Minibinder mutants against a Fibrobacter DUF551 protein

The target was a DUF551 domain-containing protein from an unclassified Fibrobacter.

Target sequence: MAIELHHLHPSHDDELTRLKSRIAELERMDTEHTLQIAKMNGYIHHLEEERRWRKCCEGLPSKGQRVLFLAKYKTDKVREWIGDFRHIDGMEIGFAVFYASTPGWGCEFLIDEVIGWMPLPSAPKED

Starting minibinder: MTAAQRLRRQMRISQREMRRHQRRAQRALEAGDARGTMDNVQRFDLFERAYNIARRKLEVVLANQ

The two are predicted to dock like this:
């Protein structure tokens, strides 16, 4: 039995065992990083989806949802408007309106007058 | 319900709402309620636009039949 060199210099079998263990750890870390990248890509896609113009035929905002929308007011050119989506009491959803806050009275736009819309961020976090 | 039937219904509903808001605007004016007058005028205008949109769509539908 050769004993004296094992203490100072691990055998080739011990080093191979250590290397196999190291390689397995690197594969596990690679798997973890792959999962992190997939989660980040899903989040990026979600953010990109929130920032595109949507047509009303693809879907309407939720009641009271804050929105940015494109519409022409009377004979004016198309403008961007900031406001919210509202139902009219006692009316079916086809008569729901996009409300734009303006100085004075505000403006209401029919669904058919809206060229496109997108969500606005919610009020600041503190809730 | 057909497309033509839906559009005629939308026109009838819009016309009803125009009449309602015209009457409310007149009563608000007589009561000296400036806010109520303007709110009802704005709603009249809204439903007038709804009426005209539905009418134009109906004309297209009927022309294609």
């Amino acid at each position: 039995m050769a004993i004296e060199l094992h203490h100072l210099h691990p055998s080739h079998d011990d080093e191979l065992t250590r290397l196999k263990s190291r390689i397995a750890e690197l594969e596990r870390m690679d798997t973890e990083h792959t999962l992190q990248i997939a989660k980040m890509n899903g989040y990026i896609h979600h953010l990109e989806e929130e920032r595109r113009w949507r047509k009303c035929c693809e879907g309407l905002p939720s009641k009271g949802q804050r929105v940015l929308f494109l519409a022409k007011y009377k004979t004016d050119k198309v403008r961007e408007w900031i406001g919210d989506f509202r139902h009219i009491d006692g009316m079916e959803i086809g008569f729901a309106v996009f409300y734009a806050s303006t100085p004075g009275w505000g403006c209401e736009f029919l669904i058919d007058e809206v060229i496109g819309w997108m969500p606005l961020p919610s009020a600041p976090k503190e809730d | 319900m057909t497309a033509a039937q839906r559009l005629r219904r939308q026109m009838r509903i819009s016309q009803r709402e125009m009449r309602r808001h015209q009457r409310r605007a007149q009563r608000a004016l007589e009561a000296g309620d400036a806010r109520g007058t303007m709110d009802n005028v704005q709603r009249f205008d809204l439903f007038e636009r709804a009426y005209n949109i539905a009418r134009r769509k109906l004309e297209v539908v009927l022309a294609n039949q």

All structures and binding effects here are computed predictions that only experiments could confirm.

The first mutant, Ile13Ala/Met38Gly/Arg49Gln, ranked lower than the starting design, which remained the template (the best design so far). Binder Ile13, in helix 1, had rested against target Phe95, and Met38, in helix 2, against target Trp105. Arg49 had hydrogen-bonded to the target's Glu108 backbone and formed a salt bridge with its Glu113. The mutant could not be placed reliably, perhaps because it gave up both hydrophobic surface and a charge pair.

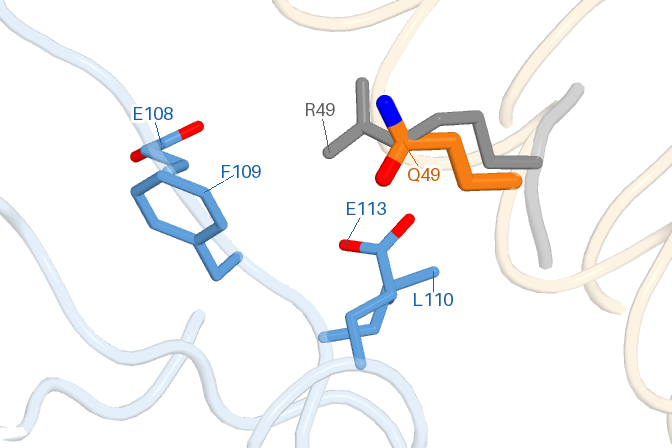
Arg49Gln overlaid on the template's pose near target Glu108 and Glu113, with the old side chain gray, the new one orange and target residues blue. Each close-up shows one of several predicted models, with close polar atoms joined by dashes; the text goes by what most predictions agree on, which may be fewer bonds.

Glu17Ser/Arg35Asn/Phe47Val was predicted to be strongly deleterious. The original side chains had touched target Met91, Trp105, and both Met91 and Phe95, respectively. Every replacement was smaller, which may have left these hydrophobic residues poorly covered, although no dependable pose emerged to show it.

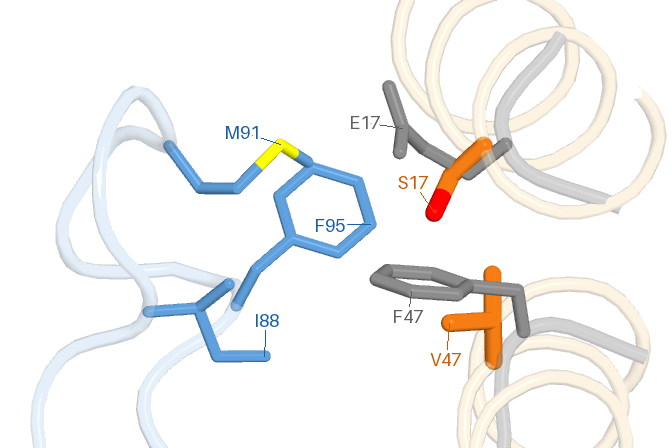
Phe47Val and Glu17Ser overlaid on the template's pose near target Met91 and Phe95.

Leu46Phe/Ala50Gly, both in helix 2, was predicted to destabilize the complex. Binder Leu46 had sat against the target's strand residues Val97, Glu108 and Leu110, with Ala50 also meeting Leu110. The mutant's placement was uncertain. Phenylalanine may have crowded the site, or glycine may have removed a useful methyl group and loosened the helix.

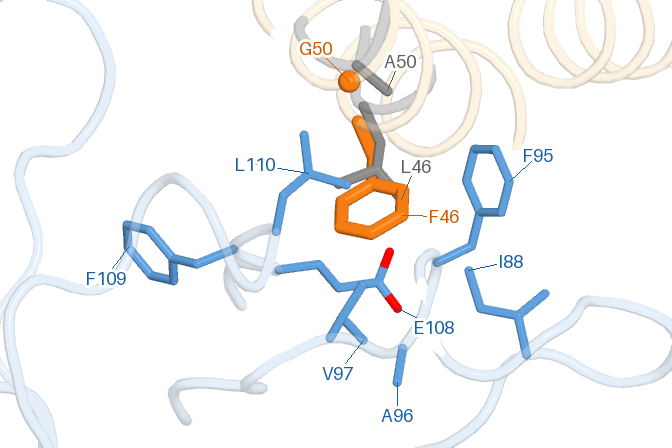
Leu46Phe and Ala50Gly overlaid on the template's pose near target Val97, Glu108 and Leu110.

Gln10Arg/Met38Phe was predicted to be beneficial and became the template. Gln10, in helix 1, had only grazed target Phe95. In a shifted pose, Arg10 lay against that ring, hydrogen-bonded to the target's Gly94 backbone and formed a salt bridge with its Asp112. Phe38 kept the contact with target Trp105, now between two aromatic residues. Either swap could have supplied the gain.

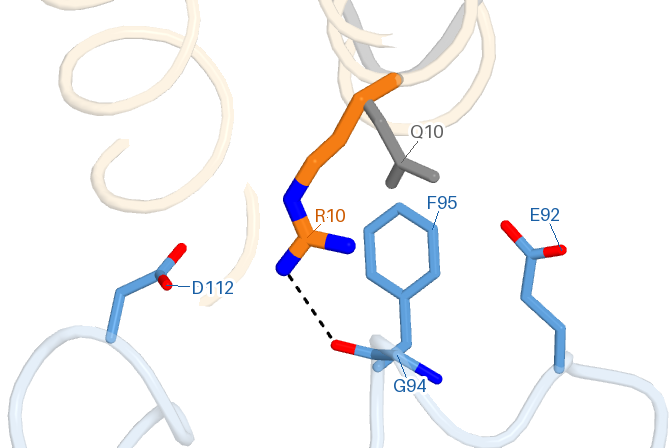
Gln10Arg with target Gly94, Phe95 and Asp112.

Arg9Ile/Arg10Val/Arg43Gln ranked far below the new template. The three arginines had formed salt bridges with target Glu92, Asp112 and Glu108, respectively, and Arg43 had also touched target Ile88. No credible pose was found, plausibly because uncharged replacements could not complement this acidic surface.

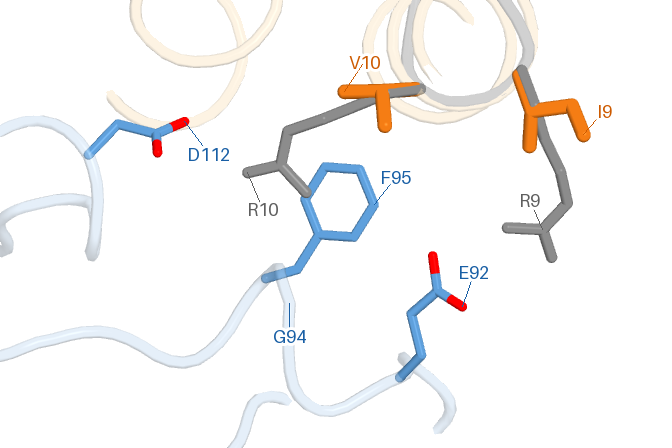
Arg10Val and Arg9Ile overlaid on the template's pose near target Glu92, Phe95 and Asp112.

A large destabilization was predicted for Arg10Ile/Glu17Asp/Arg49Lys, whose position on the target was unresolved. Isoleucine could not reproduce Arg10's polar bonds to target Gly94 and Asp112, and aspartate had less reach toward target Met91. Lysine kept the charge at 49 but may not have spanned the target's Glu108 backbone and Glu113 as arginine had.

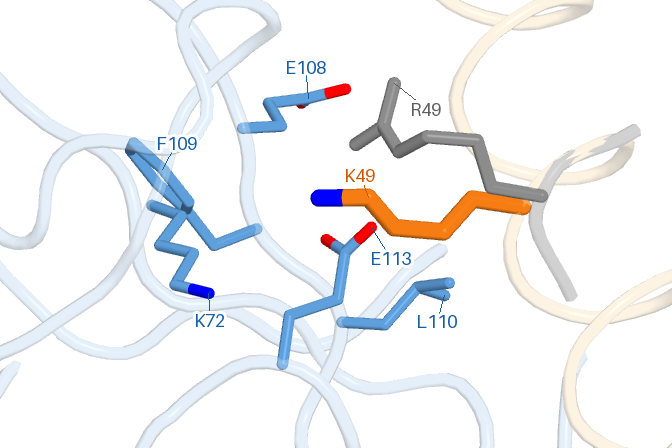
Arg49Lys overlaid on the template's pose near target Glu108 and Glu113.

Phe47Asn was predicted to be highly deleterious on its own. The phenyl ring, in helix 2, had nestled against target Met91 and Phe95, and without it the model gave no trustworthy arrangement. A small polar amide was probably a poor partner for these two hydrophobic side chains.

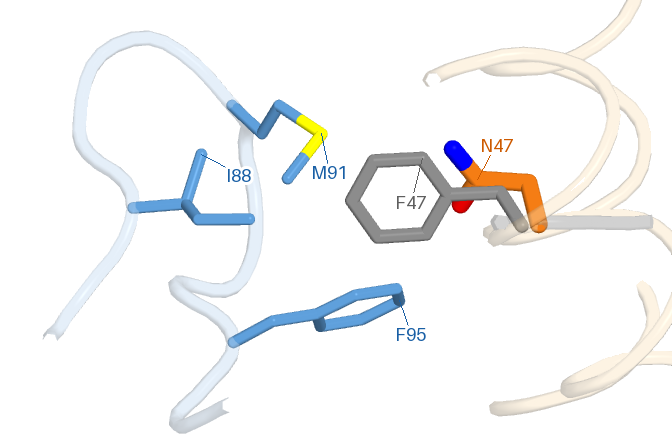
Phe47Asn with target Ile88, Met91 and Phe95.

Gln5Glu/Arg10Lys/Glu17Leu ranked much lower and lacked a well-defined pose. Binder Gln5 had made no lasting target contact, while Glu17 had touched target Met91. Lysine at 10 preserved the charge but not the branched guanidinium that suited bonding to both target Gly94 and Asp112. That difference may have mattered, but the other swaps were not ruled out.

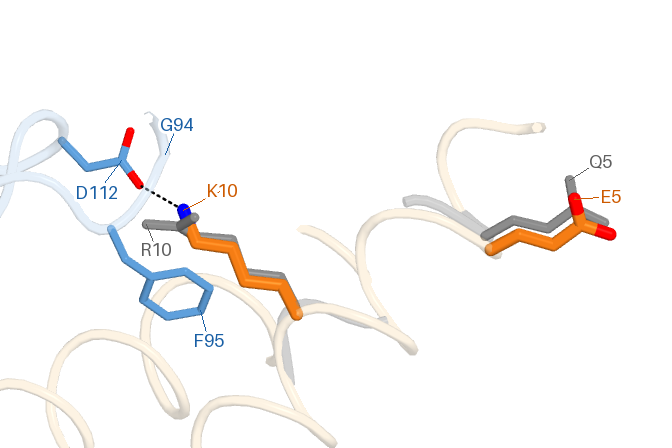
Arg10Lys and Gln5Glu with target Gly94, Phe95 and Asp112.

Arg10Gln/Ile13Gln/Arg35Ala was predicted to destabilize the complex severely. It restored the original glutamine at 10, giving up the charge that had paired with target Asp112. It also made a neighbor of target Phe95 polar and shortened a side chain that had reached target Trp105. With no reliable pose, these possible causes could not be separated.

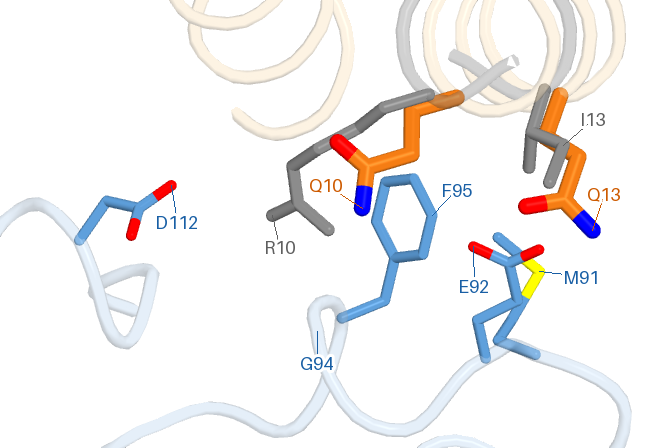
Ile13Gln and Arg10Gln with target Gly94, Phe95 and Asp112.

The prediction for Glu17Asp/Ile53Val/Lys57Ile was strongly deleterious, and the binder's placement was unclear. Ile53 and Lys57, late in helix 2, had both met target Asp112, the lysine through a salt bridge. Isoleucine could not replace that charge pair, and the shorter residues at 17 and 53 may have fallen short of target Met91 and Asp112.

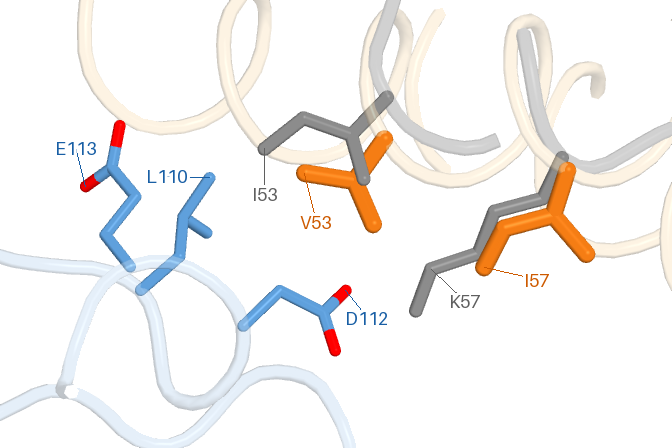
Ile53Val and Lys57Ile overlaid on the template's pose near target Asp112 and Glu113.

Ile13Val/Arg35Gln/Glu48Gln ranked higher and was adopted as the template. Val13 kept the contact with target Phe95, Gln35 kept the one with target Trp105, and position 48 had no steady partner before or after. The contacts therefore did not explain the gain, though they showed that a smaller hydrophobic residue at 13 and a neutral one at 35 could be accommodated.

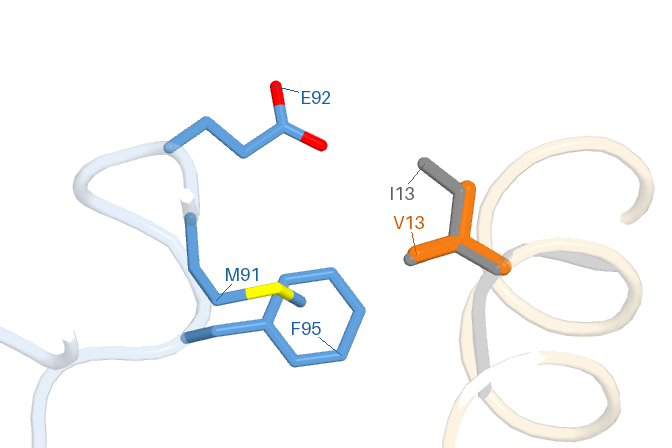
Ile13Val with target Met91, Glu92 and Phe95.

Arg9Lys/Arg43Asn/Asp45Gly fell far below this template in rank and gave no convincing pose. Lysine might still have paired with target Glu92, but asparagine lacked the charge and length that Arg43 had offered target Glu108 and Ile88. Asp45 had only brushed target Lys74, so any cost of glycine there may have come from a more flexible helix 2.

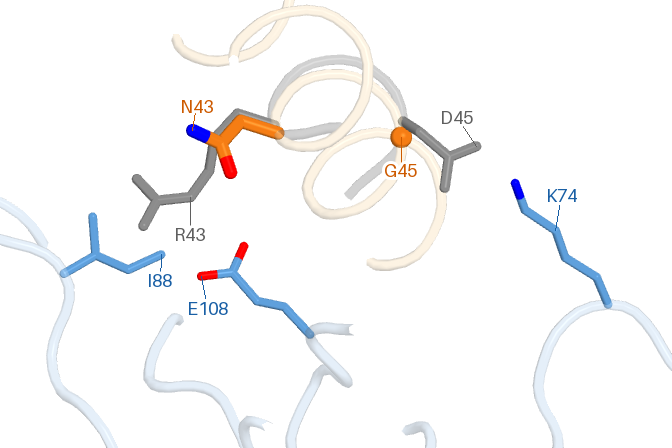
Arg43Asn and Asp45Gly overlaid on the template's pose near target Lys74, Ile88 and Glu108.

Leu29Gly was predicted to stabilize the complex greatly and became the next template. The position lay toward the end of helix 1, and neither residue made a persistent target contact, so the interface offered no explanation. Glycine may have changed how the helix ended or how the two helices sat together, but that is conjecture.

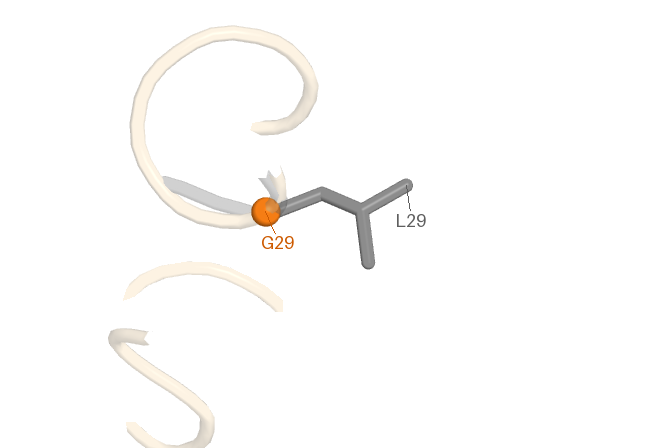
Leu29Gly, with no target residue close enough to draw.

Phe47Leu ranked far lower, and the complex could no longer be modelled with confidence. Leucine kept a hydrophobic side chain where the ring had met target Met91 and Phe95. Together with the asparagine result and the valine-containing mutant, this suggested that the site needed phenylalanine's size or flat aromatic face as well as its hydrophobicity.

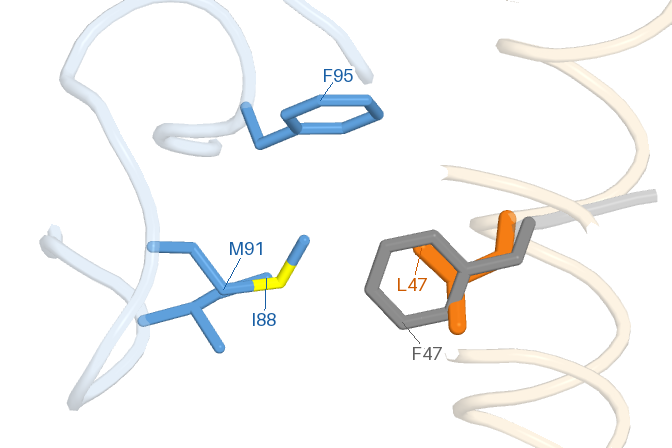
Phe47Leu overlaid on the template's pose near target Ile88, Met91 and Phe95.

Arg9Gln/Leu46Asp was predicted to be very deleterious. The binder took a different pose in which neither new residue held a steady target contact. Gone were the salt bridge to target Glu92 and the leucine's contacts with target Val97, Glu108 and Leu110. Aspartate was probably ill suited to a largely hydrophobic patch that already had an acidic neighbor.

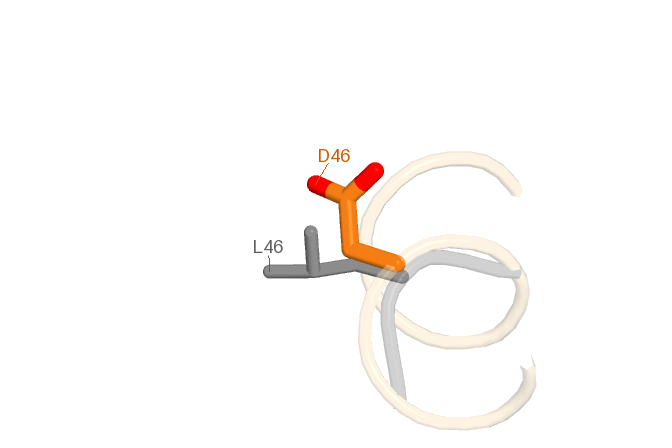
Leu46Asp with the earlier binder overlaid on the new pose, and no target residue close enough to draw.

Leu46Val/Arg49Phe was predicted to destabilize the complex substantially, leaving its geometry uncertain. Valine was shorter than the leucine that had reached target Val97 and Leu110, and it favors helices less. Phenylalanine could supply neither Arg49's hydrogen bond to the target's Glu108 backbone nor its salt bridge to target Glu113. Either loss could have been responsible.

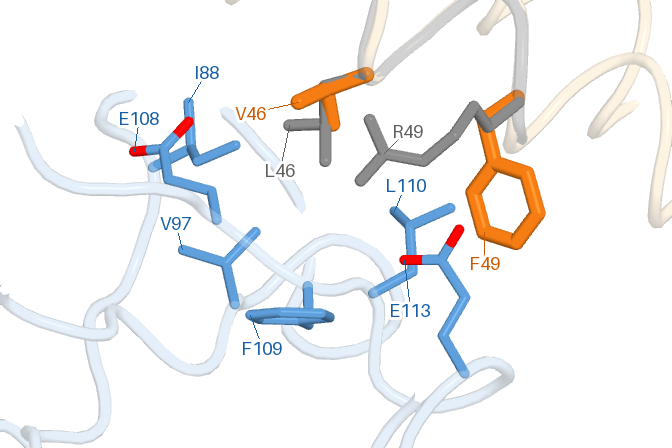
Arg49Phe and Leu46Val overlaid on the template's pose near target Val97, Glu108, Leu110 and Glu113.

Arg9Thr/Arg43Tyr also ranked much lower, with no dependable placement. Tyrosine might have covered target Ile88 as Arg43 had, but neither replacement could form the salt bridges to target Glu92 and Glu108. As in earlier mutants at these positions, lost positive charge was a plausible cause.

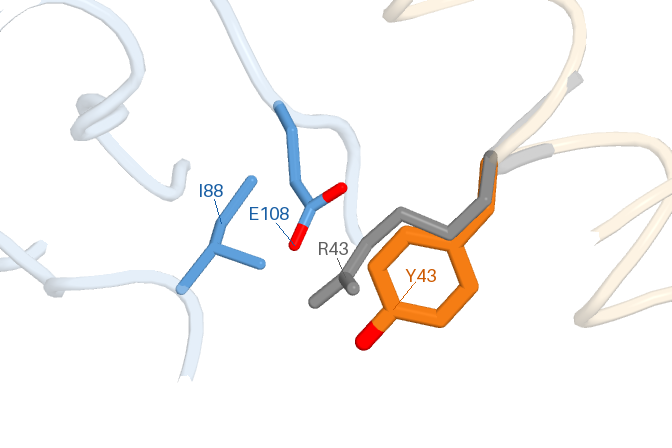
Arg43Tyr overlaid on the template's pose near target Ile88 and Glu108.

The best design overall was the Leu29Gly template, which carried Gln10Arg/Ile13Val/Leu29Gly/Arg35Gln/Met38Phe/Glu48Gln. It ranked far higher than the starting design, and its interface was predicted with confidence.

Final minibinder: MTAAQRLRRRMRVSQREMRRHQRRAQRAGEAGDAQGTFDNVQRFDLFQRAYNIARRKLEVVLANQ

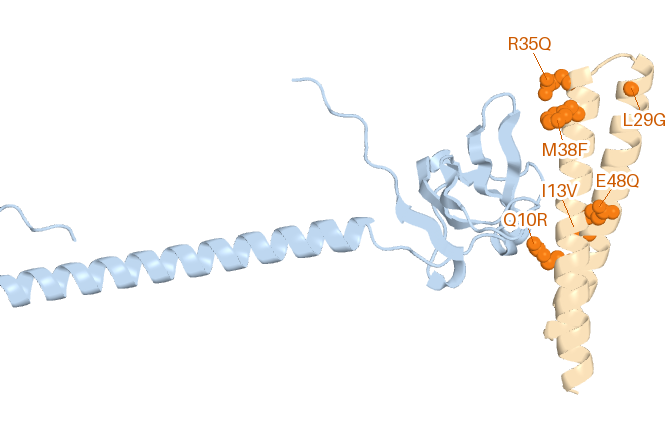
The final complex, with the target pale blue, the binder pale orange and side chains that differ from the start as orange spheres.

For this target, the predictions favored a hydrophobic center surrounded by positive charges. Binder Phe47, against target Met91 and Phe95, had the clearest support, since both single swaps there were predicted to be strongly deleterious. Leu46 and Ala50 covered the patch around target Leu110, Val13 and Glu17 met target Phe95 and Met91, and Phe38 and Gln42 lay against target Trp105. Around them, Arg9 paired with target Glu92, Arg10 and Lys57 with target Asp112, Arg43 with target Glu108, and Arg49 with target Glu113. Arg10 and Arg49 also bonded to the target's backbone.

The predictions argued against a smaller or polar residue at 47, against changing the size or charge of Leu46, and against replacing these basic residues. Even mutants with lysine in place of arginine ranked lower, although the evidence outside Phe47 came from combined swaps. Away from the interface, the predictions favored glycine at 29, for reasons the contacts did not reveal.